The binder covered a patch where two helices of the target meet, flanked by loops and the edge of a sheet, with exposed hydrophobic side chains lying between polar and charged ones. The target was a ribosomal subunit interface protein from Katanobacteria, possibly just one domain of it, and the binder was a nanobody. All the complexes described here were computer models, and every binding outcome is a prediction drawn from them.

Target sequence: MPLQVTSDNMEVTPSMKALAEDKLSKILNKLTDTPGDLINTRVVLNKGDGEGTFDTKIELSIAGKMIVGEDTDFTLESSLIKAVEDALRQYEKMKSKRTKEEWEGRRKMKMLELT

Starting nanobody: QVQLVQSGGGLVQAGGSLRLSCAASVRSFILINMGWYRQAPGKQRELVADIFDGGSTVYADSGKGRFTISRDNAKNTVYLQMNRLKPEDTAVYYCHAEVWGDIQERAWGQGTQVTVSS

The two are predicted to dock like this:
């Protein structure tokens, strides 16, 4: 699975890439209903504007739908962990909405059949 | 400027253990990560292990399960415990630190030879 790790204001080191890969495995383990070739992940690791802060942004493209998780903290790894948690929240929200729409669609089809 | 002083290393028989140490100078800067790279003759320098400021660790596959990185924050020192050493682990080991001062800065230790005999 391709994972792109970039920065607007830092050089991304092998250790930072390894860290991002490790933390993103939590999201990837939850994407069992999507073929891997339909999943693209981009991580942006930036030094933040606040003194001593780091910003992480995660862009997850899943079968043409985009999820963005992002956060800021006083360490690179904590900003990354929090951004992963934010992306997971957005993914679960999207998944719950799809399930509700599928239930409503099946119910509507059943009602049409009975009439 | 961050300065890194390494200690440890040397010659050990296969299956043995070594502990490498790296102490960082005290400076007004933000530590991102600190750890170890290695370079065997004729090969490129490669990541071995790093520890990030918040405590997360990363390991290259070659040493995973055998090597442990740890940190003593009071001494600004990181340690690499290398167990069950193999001849393939023979290399010069370099301490590395990534920091943010006014700009992103990298520091390297002087290097220490680790030689694993069969």
């Amino acid at each position: 699975m391709p994972l792109q790790v970039t920065s607007d204001n830092m050089e991304v080191t092998p250790s930072m890439k390894a860290l991002a890969e490790d933390k993103l495995s939590k999201i990837l383990n939850k994407l069992t209903d999507t073929p891997g070739d339909l999943i693209n992940t981009r991580v942006v690791l930036n030094k933040g504007d606040g003194e001593g802060t780091f910003d992480t942004k995660i862009e997850l493209s899943i079968a043409g739908k985009m999820i963005v998780g992002e956060d800021t903290d006083f360490t690179l790894e904590s900003s990354l962990i929090k951004a992963v948690e934010d992306a997971l929240r957005q993914y679960e929200k999207m998944k719950s909405k799809r399930t509700k729409e599928e239930w409503e669609g099946r119910r509507k089809m059943k009602m049409l059949e009975l009439t | 400027q961050v300065q890194l002083v390494q200690s440890g290393g040397g010659l050990v028989q296969a299956g043995g253990s070594l502990r490498l140490s790296c102490a960082a100078s005290v400076r007004s800067f933000i530590l991102i990560n600190m750890g170890w790279y290695r370079q065997a003759p004729g090969k490129q320098r490669e990541l071995v292990a790093d520890i990030f400021d918040g405590g997360s660790t990363v390991y290259a596959d070659s040493g995973k399960g055998r090597f442990t990185i740890s940190r003593d924050n009071a001494k600004n020192t990181v340690y690499l415990q290398m167990n069950r050493l193999k001849p393939e682990d023979t290399a010069v080991y370099y301490c590395h630190a990534e920091v943010w001062g006014d700009i992103q800065e990298r520091a390297w230790g002087q290097g220490t030879q680790v030689t694993v005999s069969s």

Residues are numbered sequentially along each chain, without an antibody numbering scheme. At the start, the nanobody's CDR2 lay across the target's S15, M16, L19 and E77, while CDR1 reached the target's F54 and CDR3 its M10, E11 and K47. Substitutions always refer to the nanobody, and each variant was compared with its parent sequence, the best design up to that point.

The first variant was D50E/G54Y. In CDR2, D50 had hydrogen-bonded to the target's S15, and the backbone of G54 to the target's E77. Predicted affinity fell. The model could not place this variant reliably, so either the longer acid or the bulky ring might have been responsible.

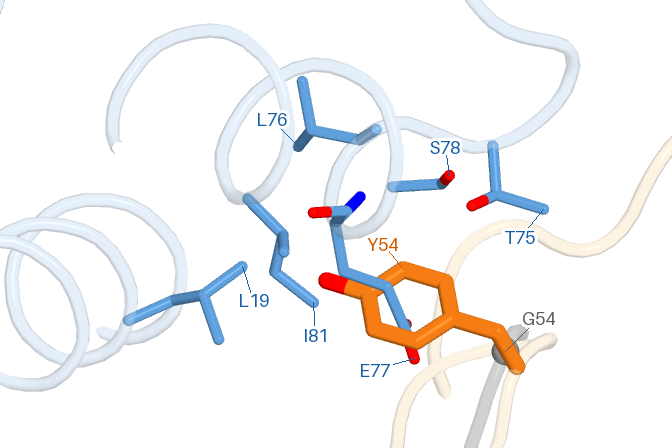
G54Y overlaid on the parent's pose near target T75, E77 and S78, with the old side chain gray, the new one orange and target residues blue. The close-ups each come from a single predicted structure, whose polar contacts are dashed; the text goes by what most predictions agree on, which may be fewer bonds.

F52H changed the CDR2 ring that rested on the target's S15, M16, L19 and E77. Predicted affinity dropped sharply, and no dependable pose emerged. Histidine is smaller and more polar than phenylalanine, probably a poor match for methionine and leucine.

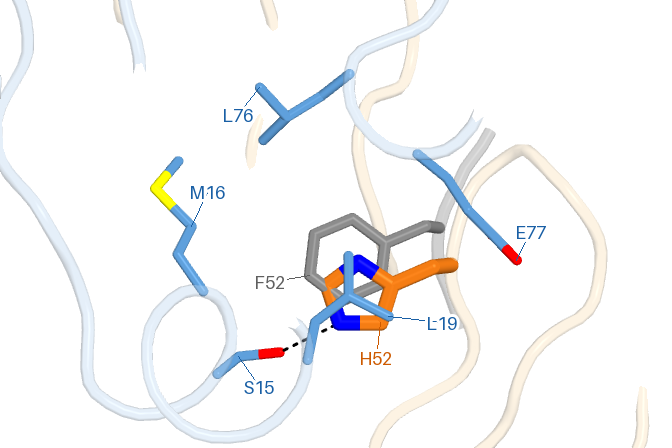
F52H beside target S15, M16 and L19.

G55Y put a ring on another glycine whose backbone bonded to the target's E77. The variant was predicted to bind worse, with its placement uncertain. Glycine allows backbone angles that other residues resist, which may matter in this turn.

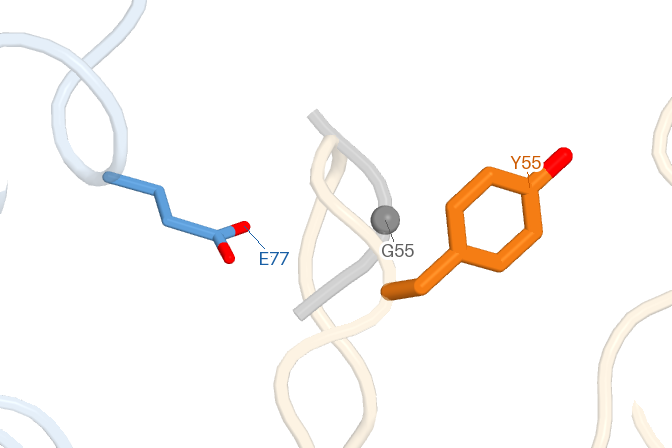
G55Y next to target E77.

F52L returned to the phenylalanine lying over the target's M16 and L19. Predicted affinity decreased steeply. There was no trustworthy pose to inspect, but leucine is also hydrophobic, so the position seemed to need size or a flat face as well.

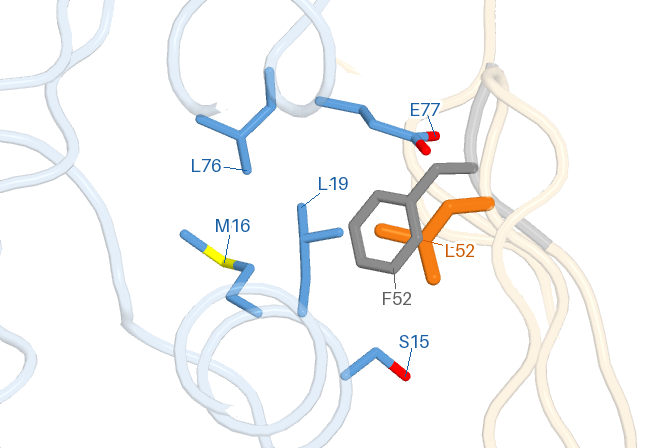
F52L with target M16, L19 and L76.

I30F/F52L paired that substitution with one in CDR1, where I30 touched the target's F54. This variant was predicted to bind far worse and had no settled pose. F52L alone had already cost a great deal, so little could be learned about I30F.

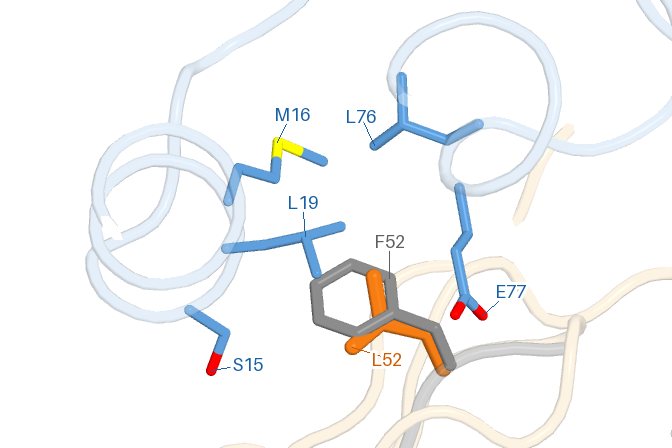
F52L from the double variant, near target M16 and L19.

S56I replaced a CDR2 serine that hydrogen-bonded to the target's K23 and E77. Predicted affinity decreased. The modeled arrangement was unreliable, though isoleucine plainly has no hydroxyl to offer these charged partners.

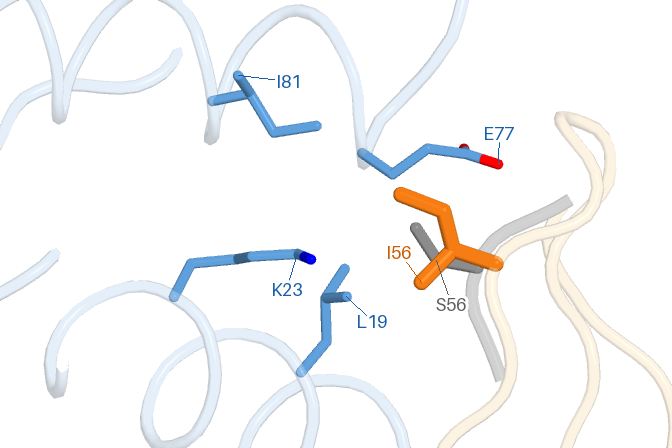
S56I beside target L19, K23 and E77.

G54V/E98L changed a glycine bonded through its backbone to the target's E77, along with a CDR3 glutamate that only grazed the target's T13 and M16. Predicted affinity rose, and this became the parent sequence. V54 kept the backbone bond and added side-chain packing against E77, while L98 stayed marginal. The nanobody's D53 now met the target's T75, although F52 lost touch with target M16, and V58 with target L19. The valine's packing may have helped, as may removing an acid near a hydrophobic patch, but the two were never separated.

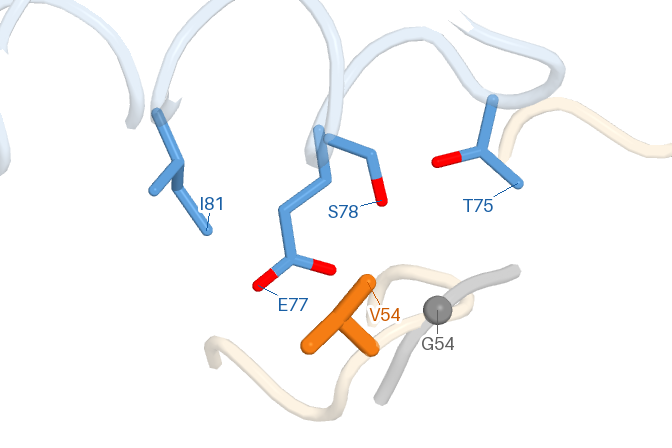
G54V with target T75, E77 and S78.

D50R/S56K brought positive charges to the residues that bonded to the target's S15 and to its K23 and E77, respectively. Predicted affinity fell a long way, and the model found no convincing pose. A lysine might seem a natural partner for E77, but it would also sit near K23, and both new side chains may have been too long.

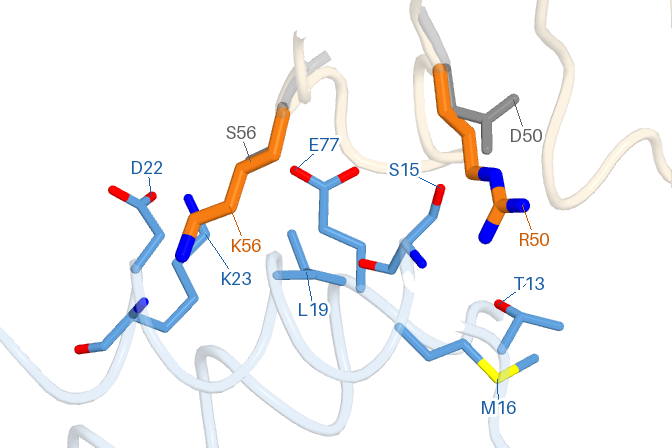
D50R/S56K overlaid on the parent's pose near target S15, K23 and E77.

F52M/L98F altered the ring on the target's S15, L19 and E77 and the leucine at the fringe of its T13 and M16. The pair was predicted to bind much worse, with no clear placement. Losing the ring again was the likelier cause, although L98F could have contributed.

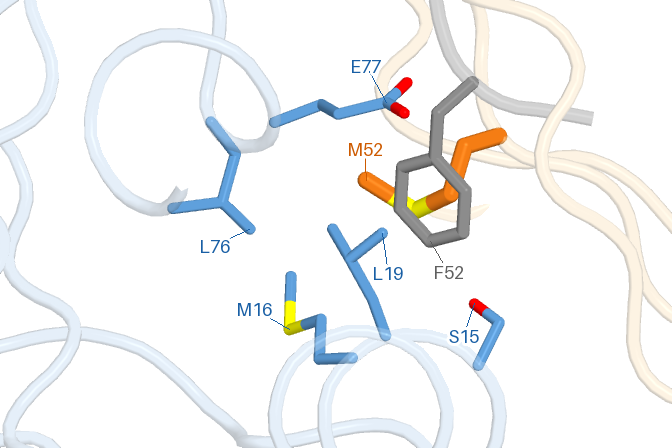
F52M near target S15, M16 and L19.

D50L/G55N changed the aspartate bonded to the target's S15 and a glycine bonded to its E77. Predicted affinity decreased greatly. Without a credible pose, the cause stayed open: leucine cannot make the aspartate's side-chain hydrogen bond, and asparagine may have disturbed the turn.

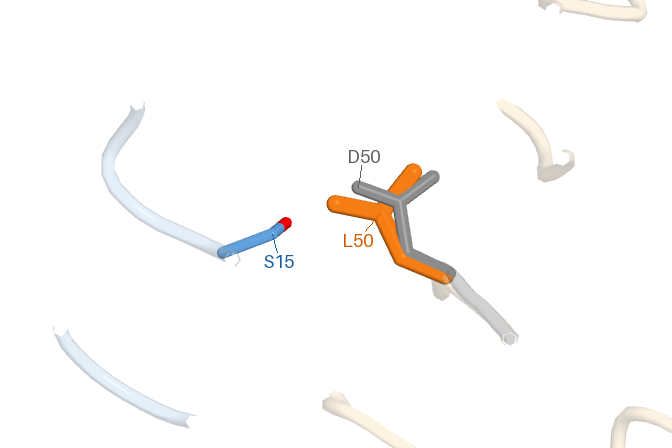
D50L overlaid on the parent's pose beside target S15.

I30Q/Q104W involved both flanking loops. I30 had rested against the target's G52 and F54, and Q104 in CDR3 had hydrogen-bonded to the backbone of the target's E11. A large fall in predicted affinity followed. W104 lay against the target's M10, E11 and M16 but lacked that bond, and Q30 made no lasting contact. The nanobody's I32 and W100 also lost target M16 and M10, respectively. The new ring apparently could not make up for what was given away.

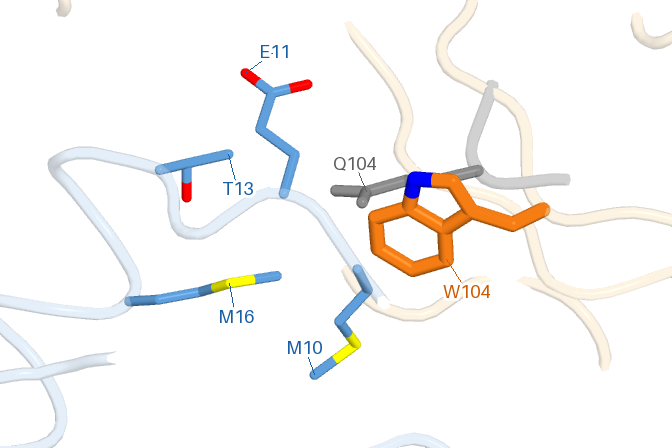
Q104W with target M10, E11 and M16.

F52W/V58I enlarged two hydrophobic residues, the phenylalanine on the target's S15, L19 and E77 and the valine on its A18. Predicted affinity increased, and both substitutions were carried forward. W52 kept the old contacts, reached the target's M16 and L76, and hydrogen-bonded to S15. I58 spanned A18 and L19, while the nanobody's I32 lost contact with M16. Tryptophan offers a broad face plus a ring NH, which plausibly suits a hydrophobic patch edged by a serine, though isoleucine may share the credit.

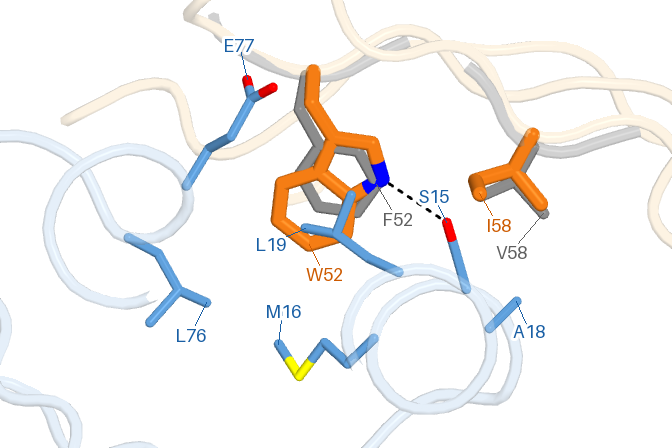
F52W/V58I with target S15, M16, A18, L19 and L76.

S56T added a methyl group to the serine bonded to the target's K23 and E77. Predicted affinity fell steeply. T56 kept those bonds and even packed against the target's L19 and K23, but neighboring G55 lost its backbone bond to E77. A branched side chain may have nudged the turn out of position, which would also fit S56I.

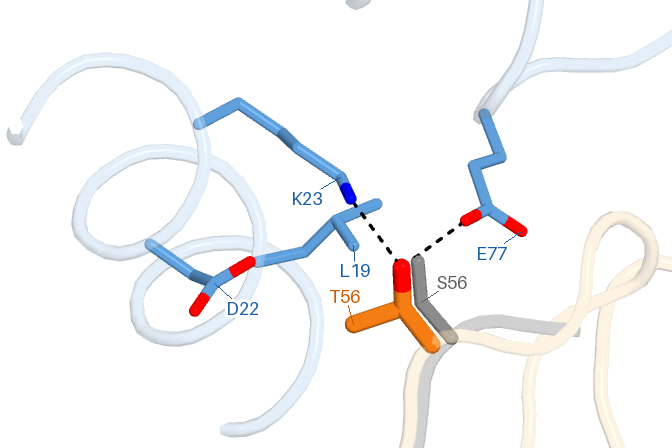
S56T beside target L19, K23 and E77.

I30F/N33S changed two CDR1 residues, the isoleucine on the target's G52 and F54 and an asparagine that brushed its S15. The result was predicted to bind far worse. Neither new residue held a stable contact. Elsewhere the nanobody's L47 met target P14, L98 packed against target M16, and R106 formed a salt bridge with target E11, but these gains seemingly did not offset the loss of CDR1 packing.

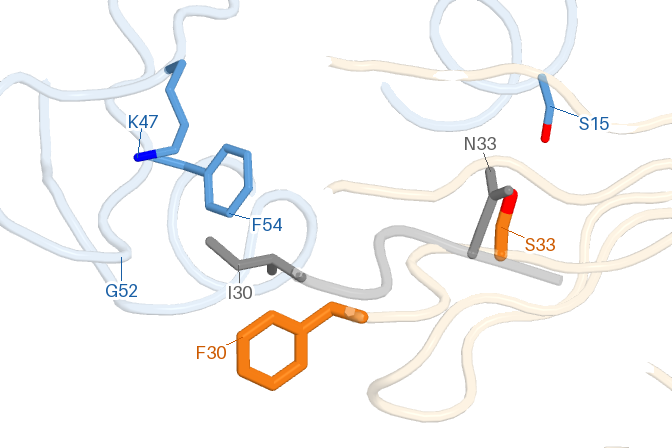
I30F/N33S near target S15, G52 and F54.

I58R placed a charge where isoleucine covered the target's A18 and L19. Predicted affinity decreased sharply, leaving the pose in doubt. A long, charged side chain was probably ill suited to this small nonpolar stretch of helix.

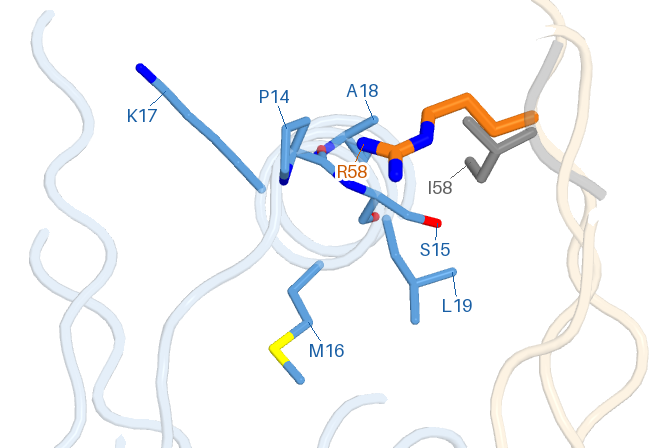
I58R overlaid on the parent's pose near target A18 and L19.

W52I swapped out the tryptophan that bonded to the target's S15 and covered its M16, L19 and L76. The variant was predicted to bind much worse and could not be positioned with confidence. As with leucine, a smaller aliphatic group seemed unable to stand in for a broad ring.

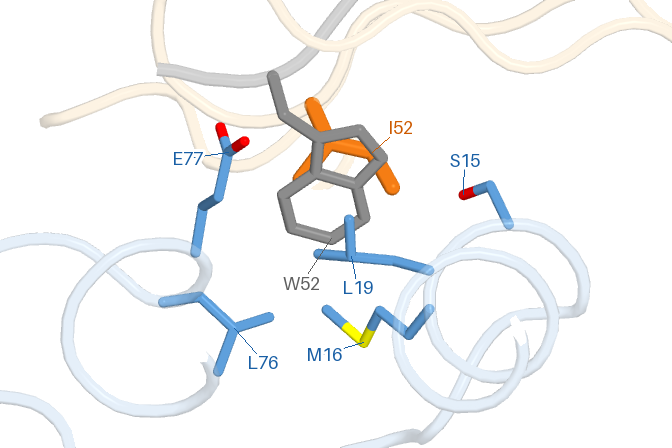
W52I with target S15, M16, L19 and L76.

D53T changed a CDR2 aspartate that hydrogen-bonded to the target's T75 and, through its backbone, to E77, whose negative charge lay close to its own. Predicted affinity rose, making this the new parent sequence. T53 preserved both bonds and the packing on T75, while the nanobody's I32 gained contact with target L76, and V54 with target S78. Threonine probably relieved the charge repulsion without sacrificing the hydrogen bonding.

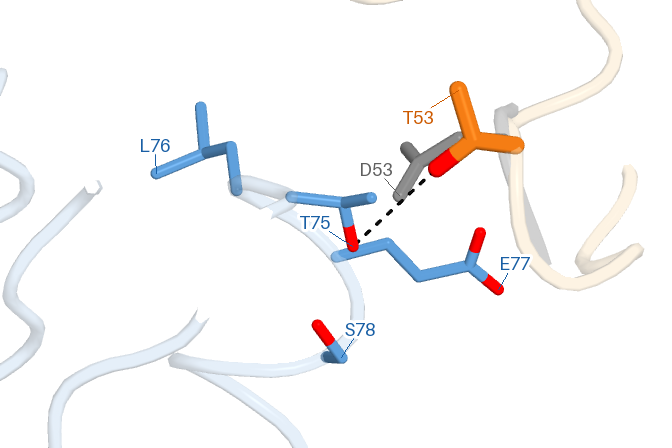
D53T beside target T75, E77 and S78.

T53S/S56R trimmed the threonine on the target's T75 and lengthened the serine bonded to its K23 and E77. Predicted affinity dropped heavily, and no reliable pose was found. Arginine was the stronger suspect, given the other results at position 56, but the lost methyl at 53 may also have mattered.

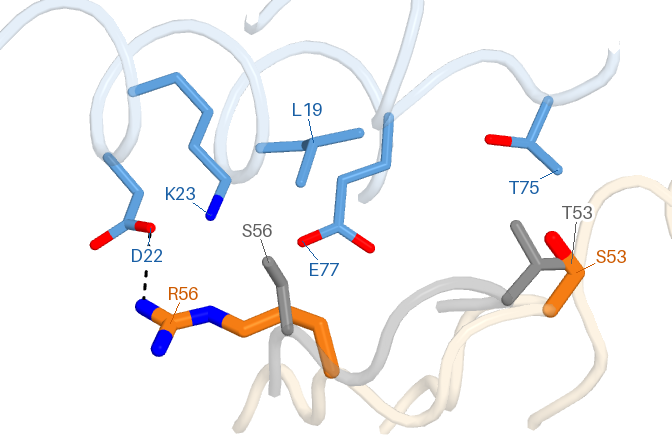
T53S/S56R near target K23, T75 and E77.

R106L replaced a CDR3 arginine that, in this parent, only skimmed the target's T13. Predicted affinity decreased greatly. L106 packed against T13, and the nanobody's Y37, S56 and I58 gained contacts with target S15, E77 and D22, respectively. However, W52 lost its bond to target S15, T53 its bond to target T75, and V54 its contact with target S78. The whole nanobody may have shifted, though the arginine's slight contact does not explain why.

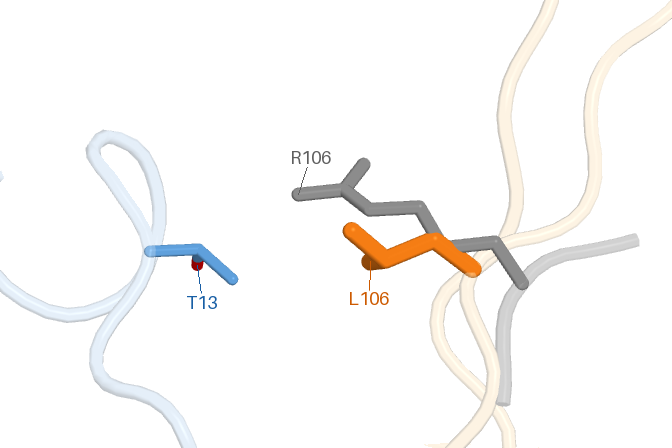
R106L next to target T13.

The best design overall combined F52W, D53T, G54V, V58I and E98L. It had a confidently modeled interface and was predicted to bind far better than the starting nanobody.

Final nanobody: QVQLVQSGGGLVQAGGSLRLSCAASVRSFILINMGWYRQAPGKQRELVADIWTVGSTIYADSGKGRFTISRDNAKNTVYLQMNRLKPEDTAVYYCHALVWGDIQERAWGQGTQVTVSS

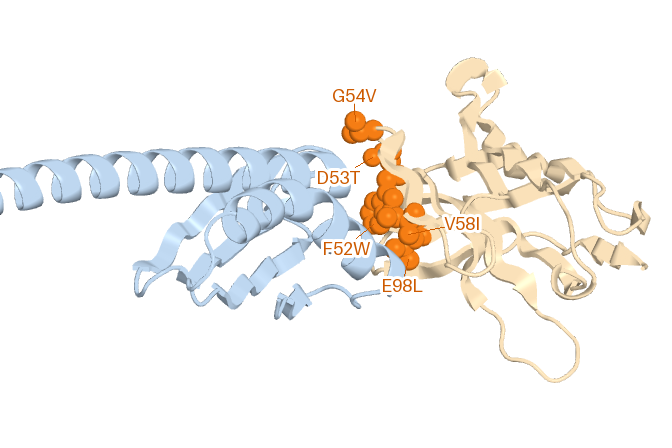
The final complex, with the target pale blue, the nanobody pale orange and the side chains that differ from the start as orange spheres.

Against this target, the predictions favored a binder built around CDR2. Position 52 needed a large aromatic ring over the target's M16, L19 and L76, with tryptophan also able to bond to S15, and position 58 suited a branched hydrophobic residue on A18 and L19. The backbone of binder residues 53 to 56 held the target's E77, with neutral threonine at 53, valine accepted at 54, glycine at 55 and serine at 56 bonding to K23 as well. Around this core, the best model kept D50 on target S15, I30 and I32 on target F54, W100 on target M10 and K47, and Q104 on target E11, though these binder residues were changed only in combination or not at all.

The predictions argued against a smaller residue at 52, an acid at 53, larger side chains at 55 or 56, arginine at 58, and trading R106 for leucine. They also discouraged adding hydrophobic contact at the expense of existing hydrogen bonds.